# Antibody Fv variants against a ChsH2 OB-fold protein

The target was a ChsH2 C-terminal OB-fold domain-containing protein from Bacillaceae.

Target sequence: MTITAKYCNNCNYILHADKNHCASCFSDDLETKELKGLGEVYSYTKIHAAPKDYADIAPYYIVLIDLDEGLRITGRYIGESVEINQKVKVDNVDKNAYIFKALEE

Starting Fv, with heavy (HC) and light (LC) chains each numbered sequentially: VH: QLQLQESGPGLVKPSETLTLTCTVSGGSISSGGGLFVWIRQPPGKGLEWIGHINLLGNTNYNPSLKSRVTVSVDTSKNQFSLKLNSVAATDTALYYCARVQGSDDRPVEEIWGQGTLVTVSS VL: QSALTQPASVSGSPGQSITISCTGTSSDIGGMLRFSWYQQHPGKAPELMIYKASSRPSGVSDRFSGSKSGNTASLTISGLQAEDEADYYCSSPTKKGYIVFGGGTKLTVL

In silico complex, binder last:
């Protein structure tokens, strides 16, 4: 499982996949890249009372992950606990969100 | 704390190749991404950006140096390097390595080495 | 000739505010948002003071502020102190993907 991102071919910045231009140099010469999905937890929030569309999966964690390639992304976390700086890997995509779990090895 | 240290010769003869290495300590070069950068400063003069590389191997170079410069990264040694061909007296400078943030969604963090003086003289 | 123009020197007295300008002189600079400012004391490596035109890294005094209007970035130092005497450089990415530095400004206090 990989994470889709964009790289600016002009200045080598890494960008979120939904960008149409580089935030650094404003180039639109962007290339889609697949990232390994390995990273560390930057922050998290536990959701106990979810909106109706998510009520069947509450409680769950929303996480910000610093990927090894440098991009910070939002996702959900599968596991009983999570800690800042914990190593994680992307597991799958569900409801338009990347789902992370602890890196076991 | 991540730290950067330049190493290499202090004296290089004209027409030879200058090779400098930046060693990263206190953390992995592979973690957190970024741009790995070389900058120089001739004595008594201003800063000049030389080039940079990311962990995917993509490079960008100062147009005035592009024909002579190569930047590379070796994650297994926790290092990145500068190679400058055919040096001349005008390449005499204090050379810095740095790691700078290369994404659009984080606060910018920059870490600079202390610099190493390279003199080009016969 | 740098694509970023700074005054060669500025001066001020302790307690005053001073502003250093940085103007893009090439079409390759137009519209850039990622102006940075660096402070360099003699014999030391440059230190990042401002990024993205107006943001401060952790640990940088709020006496330092940055702004941008058109192709001109400005660094303002309020409550000027003797330790602020240094060389100051602006930098920016270009539309061609490389980074340029301004020529530097020597700030003299007193």
């Amino acid at each position: 499982m990989t994470i889709t991102a964009k790289y600016c071919n002009n200045c080598n910045y890494i960008l979120h996949a939904d960008k149409n231009h580089c935030a650094s140099c404003f180039s639109d010469d962007l290339e889609t890249k697949e990232l390994k999905g390995l990273g560390e937890v930057y922050s998290y929030t536990k959701i106990h009372a979810a909106p109706k569309d998510y009520a069947d999966i509450a409680p769950y964690y929303i996480v910000l992950i610093d990927l090894d390639e440098g991009l910070r992304i939002t996702g959900r976390y599968i596991g009983e606990s999570v800690e800042i700086n914990q190593k994680v890997k992307v597991d799958n995509v569900d409801k338009n969100a990347y789902i992370f779990k602890a890196l076991e090895e | 704390q991540l730290q950067l240290q330049e190493s290499g010769p202090g004296l290089v003869k004209p027409s030879e190749t200058l090779t400098l290495t930046c060693t990263v300590s206190g953390g992995s070069i592979s973690s957190g991404g970024g741009l790995f950068v070389w900058i120089r400063q001739p004595p008594g003069k201003g800063l000049e950006w030389i080039g940079h590389i990311n962990l995917l191997g993509n490079t960008n170079y100062n147009p005035s140096l592009k024909s002579r410069v190569t930047v590379s990264v070796d994650t297994s040694k926790n290092q990145f390097s500068l190679k400058l061909n055919s040096v001349a007296a005008t390449d005499t400078a204090l050379y810095y390595c740095a790691r700078v943030q290369g994404s659009d969604d984080r606060p910018v963090e920059e870490i600079w080495g202390q610099g190493t003086l390279v003199t080009v003289s016969s | 000739q740098s694509a970023l123009t700074q005054p060669a020197s500025v001066s001020g007295s302790p307690g005053q505010s001073i502003t250093i300008s940085c103007t893009g002189t090439s079409s390759d600079i137009g519209g850039m948002l990622r102006f940075s400012w660096y402070q360099q004391h003699p014999g030391k490596a440059p230190e990042l003071m401002i990024y993205k035109a107006s943001s401060r890294p952790s640990g940088v005094s709020d006496r330092f502020s940055g702004s941008k209007s058109g192709n001109t970035a400005s660094l303002t130092i309020s409550g000027l102190q003797a330790e602020d005497e240094a060389d100051y450089y602006c930098s920016s990415p270009t539309k061609k993907g490389y980074i340029v530095f301004g020529g530097g400004t020597k700030l003299t206090v007193l």

All structures and effects on binding came from computational prediction, not measurement.

## 1. HC D104S + LC G31R

With HC D104S + LC G31R, the binder was predicted to bind far less avidly than the starting parent sequence. HC D104 in CDR-H3 had rested against target L15 and A23, while LC G31 in CDR-L1 grazed target F26. The candidate could not be placed reliably, so contacts did not reveal which change was costly.

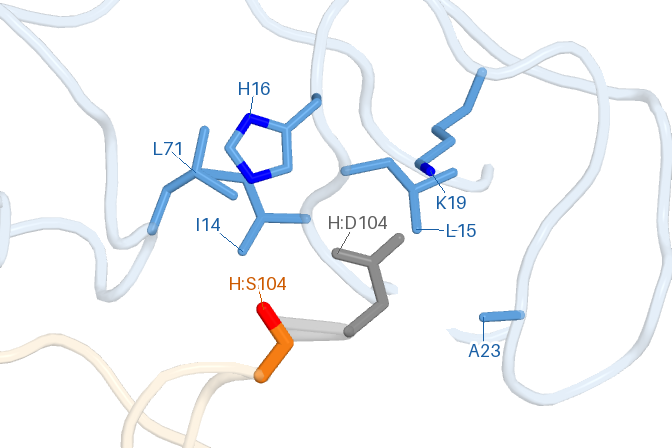
HC D104S overlaid on the parent pose near target L15, K19 and A23, with the old side chain gray, the new one orange and target residues blue. The close-ups each come from a single predicted structure, whose polar contacts are dashed; the discussion ignores those that don't recur across predictions.

## 2. HC G32W

When HC G32W was applied, modelled binding weakened. This CDR-H1 glycine had shared a backbone-to-backbone hydrogen bond with target D68. No dependable pose emerged, but a bulky indole may have hindered such a close approach.

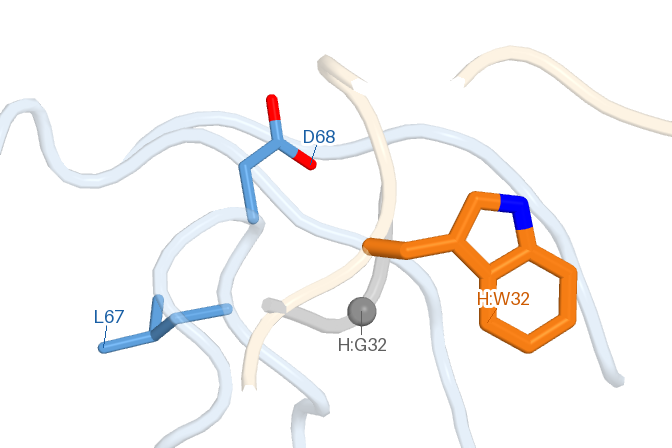
HC G32W overlaid on the parent pose beside target L67 and D68.

## 3. HC L35H + HC N58T

HC L35H + HC N58T gave a much poorer predicted binder than the parent sequence. HC L35 in CDR-H1 had packed against target N12 and Y13, and HC N58 in CDR-H2 against N12. Altering both may have spoiled the fit to that strand, although the new pose was too uncertain to tell.

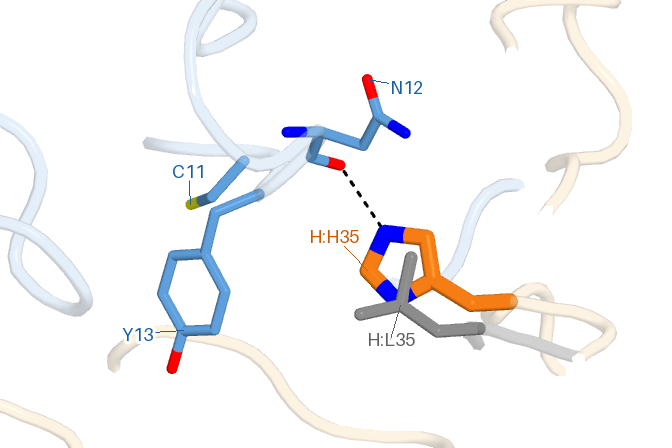
HC L35H with target C11, N12 and Y13.

## 4. HC G34K + HC R106H + LC M32V

With HC G34K + HC R106H + LC M32V, the binder was expected to bind about as before, and the parent sequence stayed. HC K34 added a hydrogen bond to the target I14 backbone. HC R106 had formed a salt bridge with target D66 and bonded to the G70 backbone, despite lying near the like-charged R72; histidine simply packed against target L64 and R72. LC V32 kept contact with target C25 but lost F26. With other contacts also exchanged, gains and losses apparently balanced.

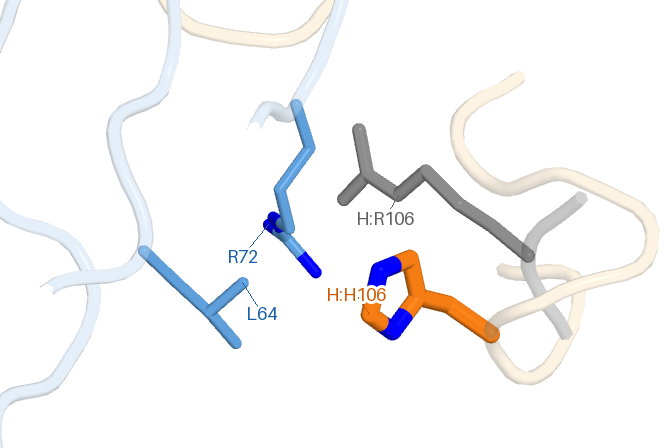
HC R106H near target L64 and R72, with the old binder overlaid on the new pose.

## 5. HC G32A + LC G97A

When HC G32A + LC G97A was introduced, predicted binding weakened. HC G32 had bonded to the target D68 backbone, and LC G97 in CDR-L3 had brushed target N10 and C11. Either loop may have needed glycine's flexibility, but the candidate had no reliable pose to support this.

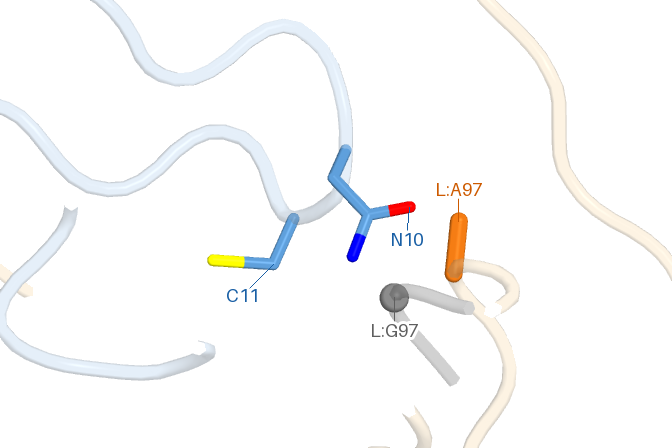
LC G97A with target N10 and C11.

## 6. HC G32Y

HC G32Y made for a poorer predicted binder than the parent sequence, again without a trustworthy pose. As with tryptophan, the result suggested that an aromatic ring was a poor fit where the loop met target D68.

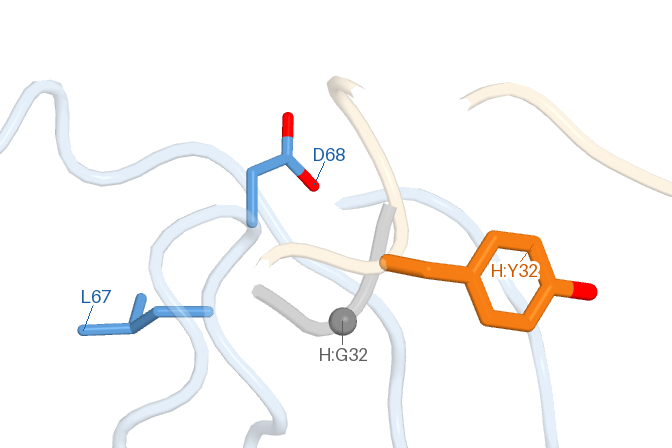
HC G32Y overlaid on the parent pose beside target L67 and D68.

## 7. HC S31R + LC K52W

With HC S31R + LC K52W, the binder was predicted to bind more avidly, and this candidate became the parent sequence. HC S31 had only skimmed target E40 and D68, whereas arginine formed a salt bridge with E40, albeit near the positive K87. Neither residue at LC 52 in CDR-L2 touched the target steadily. Elsewhere, LC T94 gained a hydrogen bond to target N10, while CDR-H3 lost bonds to target I14 and G70. The salt bridge plausibly helped, but neither change was tested alone.

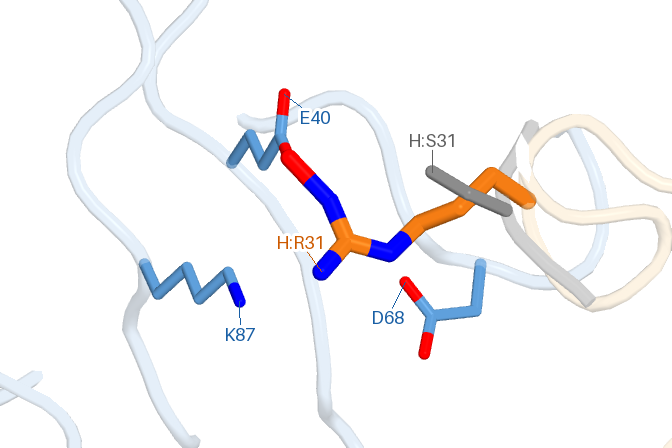
HC S31R with target E40, D68 and K87.

## 8. HC L35W

When HC L35W was applied, computed binding stayed about level, and the change was not kept. Tryptophan preserved the packing against target N12 and Y13 and added a hydrogen bond to the C11 backbone. However, LC T94 and LC G97 lost their bonds to target N10, perhaps offsetting the gains.

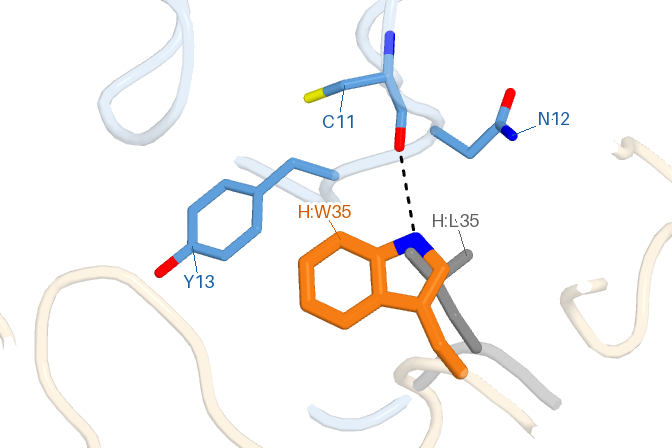
HC L35W with target C11, N12 and Y13.

## 9. HC R31S + HC N58K + HC G102R

HC R31S + HC N58K + HC G102R yielded a far better predicted binder, which became the parent sequence. The restored HC S31 traded the salt bridge with target E40 for hydrogen bonds to D66 and R72. Beside it, HC S30 bonded to the target D68 backbone, and the HC G32 backbone to target D66.

HC K58 lay against target Y7 and N12, where asparagine had only grazed N12. HC R102 replaced glycine's faint contact with a backbone hydrogen bond to target Y13 and packing against A23 and S24. Both long side chains seemed to offer reach more than charge pairing, though the three changes' contributions could not be separated.

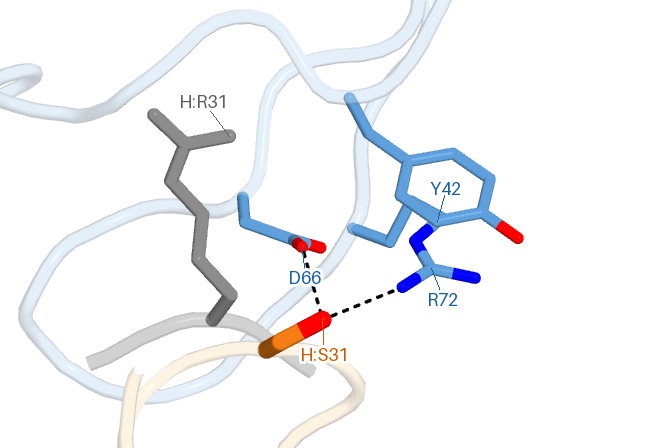
HC R31S near target Y42, D66 and R72, with the old binder overlaid on the new pose.

## 10. HC N60Q + LC W52L

With HC N60Q + LC W52L, the binder was expected to bind far less avidly. Glutamine kept the CDR-H2 hydrogen bond to the target N10 backbone. LC W52 had by now settled against target A23 and bonded to its backbone, whereas leucine, with no side-chain donor, hardly reached it. The pose shifted, and HC S30 lost target D68. Either the missing indole or the longer amide could have been responsible.

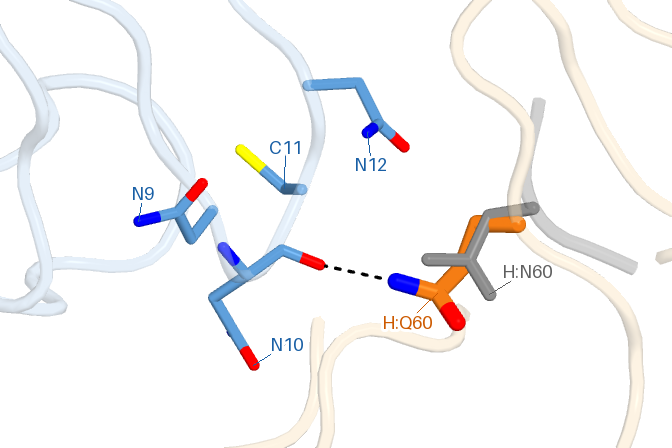
HC N60Q with target N9, N10, C11 and N12.

## 11. HC D105K + LC R34K

When HC D105K + LC R34K was applied, modelled binding weakened sharply. HC D105 had formed a salt bridge with target K19, and lysine put two positive charges together instead. In CDR-L1, LC K34 touched target S24 in place of arginine's contacts with C25 and F26. Repulsion and lost packing may both have contributed.

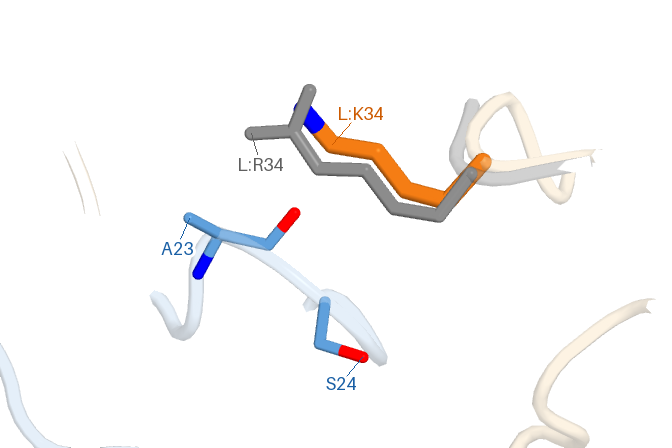
LC R34K near target A23 and S24, with the old binder overlaid on the new pose.

## 12. HC G32S + HC R102G + HC V108P

HC G32S + HC R102G + HC V108P gave a far poorer predicted binder than the parent sequence. HC S32 lost the backbone bond to target D66, and HC G102 gave up the bond to target Y13 and the packing against A23 and S24. HC P108 merely brushed target Y13, where valine had made no steady contact. The pose moved, and HC S30 and HC S31 lost bonds to target D68 and D66, suggesting that both loops had loosened.

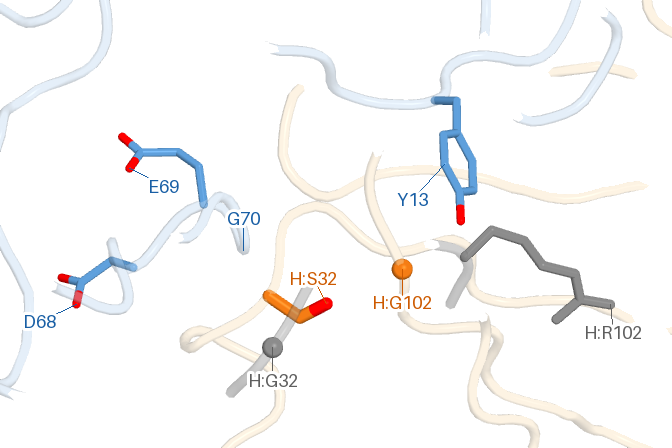
HC R102G + HC G32S near target Y13, D68 and G70, with the old binder overlaid on the new pose.

## 13. HC G32D + HC V100A + HC D104E

With HC G32D + HC V100A + HC D104E, the binder was predicted to bind much less avidly. Previously, HC G32 had bonded to target D66, HC V100 had grazed target Y13, and HC D104 had formed a salt bridge with target K19. Aspartate may have been repelled by the acidic stretch around target D66, but no reliable pose was available to confirm it.

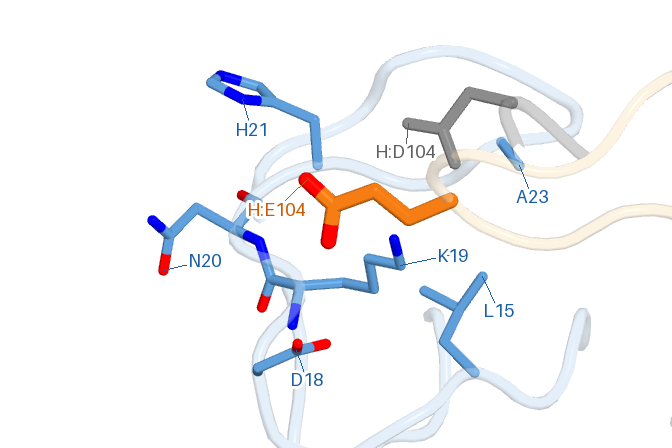
HC D104E overlaid on the parent pose near target L15, K19 and A23.

## 14. HC G32Q + HC R102Y + LC L33F

When HC G32Q + HC R102Y + LC L33F was introduced, computed binding fell steeply. HC Q32 lost steady contact, and the preceding serines lost bonds to target D66 and D68. HC Y102 only skimmed target Y13 and S24, while LC F33 packed against target F26 as leucine had. The contacts pointed toward the HC changes without isolating either.

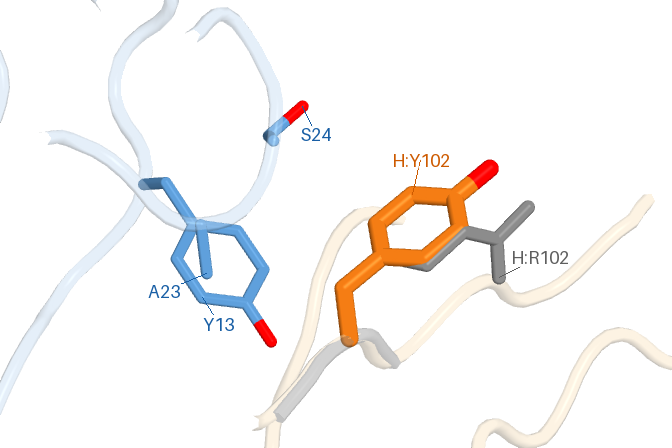
HC R102Y with target Y13, A23 and S24.

## 15. HC L55Y

HC L55Y produced a much poorer predicted binder than the parent sequence. This CDR-H2 leucine had rested on target E69. Tyrosine instead packed against and hydrogen-bonded to target Y7, with the binder in a different pose. The new contact apparently did not compensate for leaving the earlier arrangement.

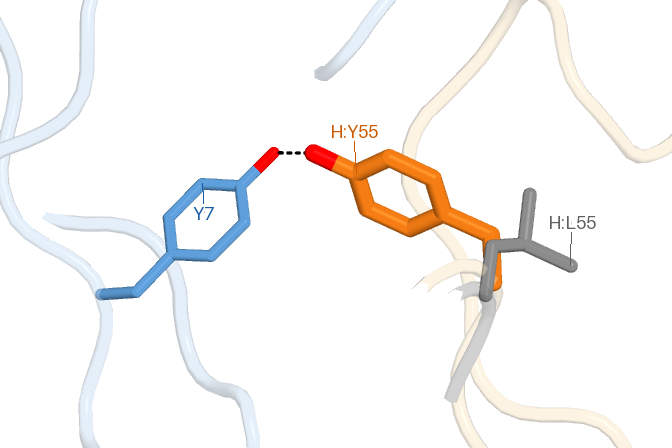
HC L55Y near target Y7, with the old binder overlaid on the new pose.

## 16. LC R34Y

With LC R34Y, the binder was expected to bind more avidly, and this candidate became the parent sequence. Arginine had covered target C25 and F26, and tyrosine extended that packing to A23 and S24. A broad, neutral ring probably suited this uncharged stretch better than arginine or the lysine in candidate 11. Elsewhere, HC H52 and HC L56 gained packing against target C11 and K33 respectively, while HC R106 stopped packing against target R72.

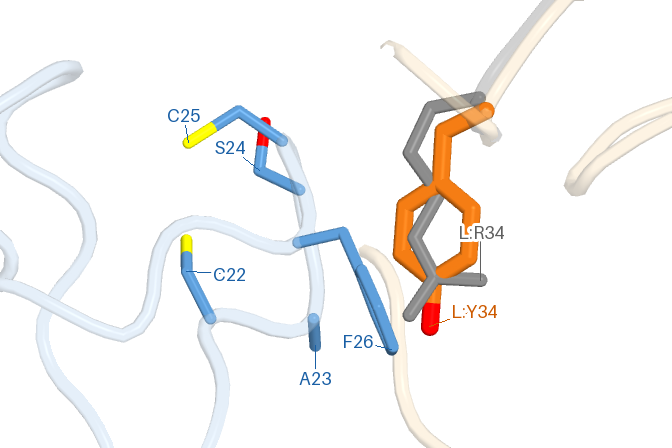
LC R34Y with target A23, S24, C25 and F26.

## 17. HC K58G + LC W52K + LC G97N

When HC K58G + LC W52K + LC G97N was applied, predicted binding weakened. HC G58 lost target Y7 and scarcely reached N12, and LC K52 lost tryptophan's hydrogen bond and packing at target A23. LC N97 retained the backbone bond to target N10 and added packing there. This and other new contacts seemed insufficient to replace those lost.

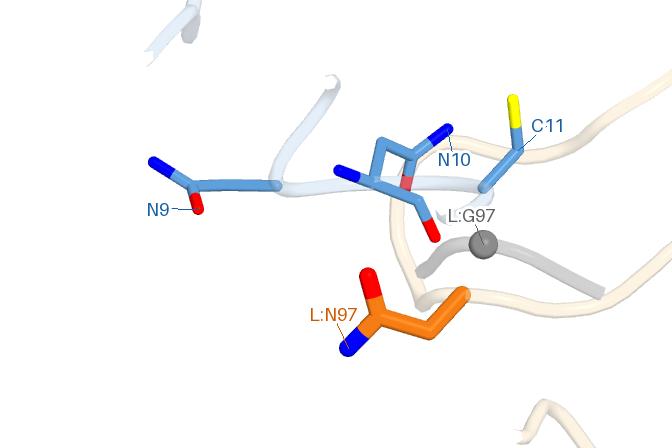
LC G97N with target N9, N10 and C11.

## Best design and what the predictions favored

Candidate 16 ranked best, with a confidently modelled interface and far better predicted binding than the start. It carried HC N58K + HC G102R + LC R34Y + LC K52W.

Final sequence: VH: QLQLQESGPGLVKPSETLTLTCTVSGGSISSGGGLFVWIRQPPGKGLEWIGHINLLGKTNYNPSLKSRVTVSVDTSKNQFSLKLNSVAATDTALYYCARVQRSDDRPVEEIWGQGTLVTVSS VL: QSALTQPASVSGSPGQSITISCTGTSSDIGGMLYFSWYQQHPGKAPELMIYWASSRPSGVSDRFSGSKSGNTASLTISGLQAEDEADYYCSSPTKKGYIVFGGGTKLTVL

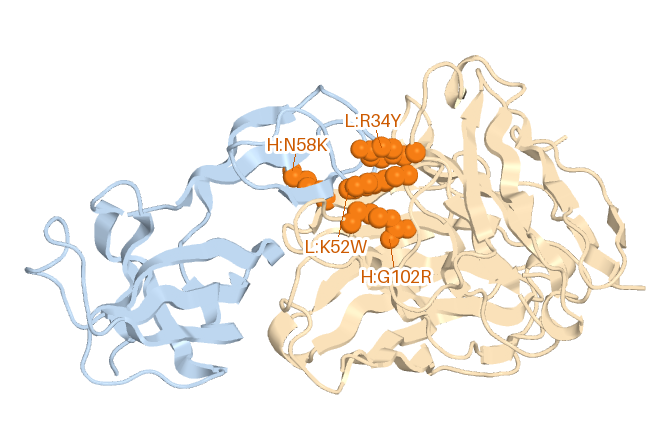
The final complex, with the target pale blue, the binder pale orange and side chains differing from the start as orange spheres.

Along target A23 to F26, the predictions favored broad packing: tyrosine at LC 34, tryptophan at LC 52 and a long arginine at HC 102, supported by hydrophobic LC M32 and LC L33. Only the tyrosine's benefit was isolated by a single change.

Around target N10 to Y13, they favored hydrogen bonds from polar HC H52, HC N54 and HC N60 and from the CDR-L3 backbone. Lysine at HC 58 supplied packing, as did either leucine or tryptophan at HC 35. At target D66 to R72, the preferred partners were small HC S30, HC S31 and HC G32, with leucines at HC 55 and HC 56 against target E69. Acidic residues at HC 104 and HC 105 suited target K19.

The predictions argued against replacing HC G32, since every candidate that did so fared worse, whether the change came alone or in combination. They also disfavored tyrosine at HC 55 and, on evidence from combined changes only, a positive charge facing target K19 or the loss of the large side chains at HC 58, HC 102 and LC 52.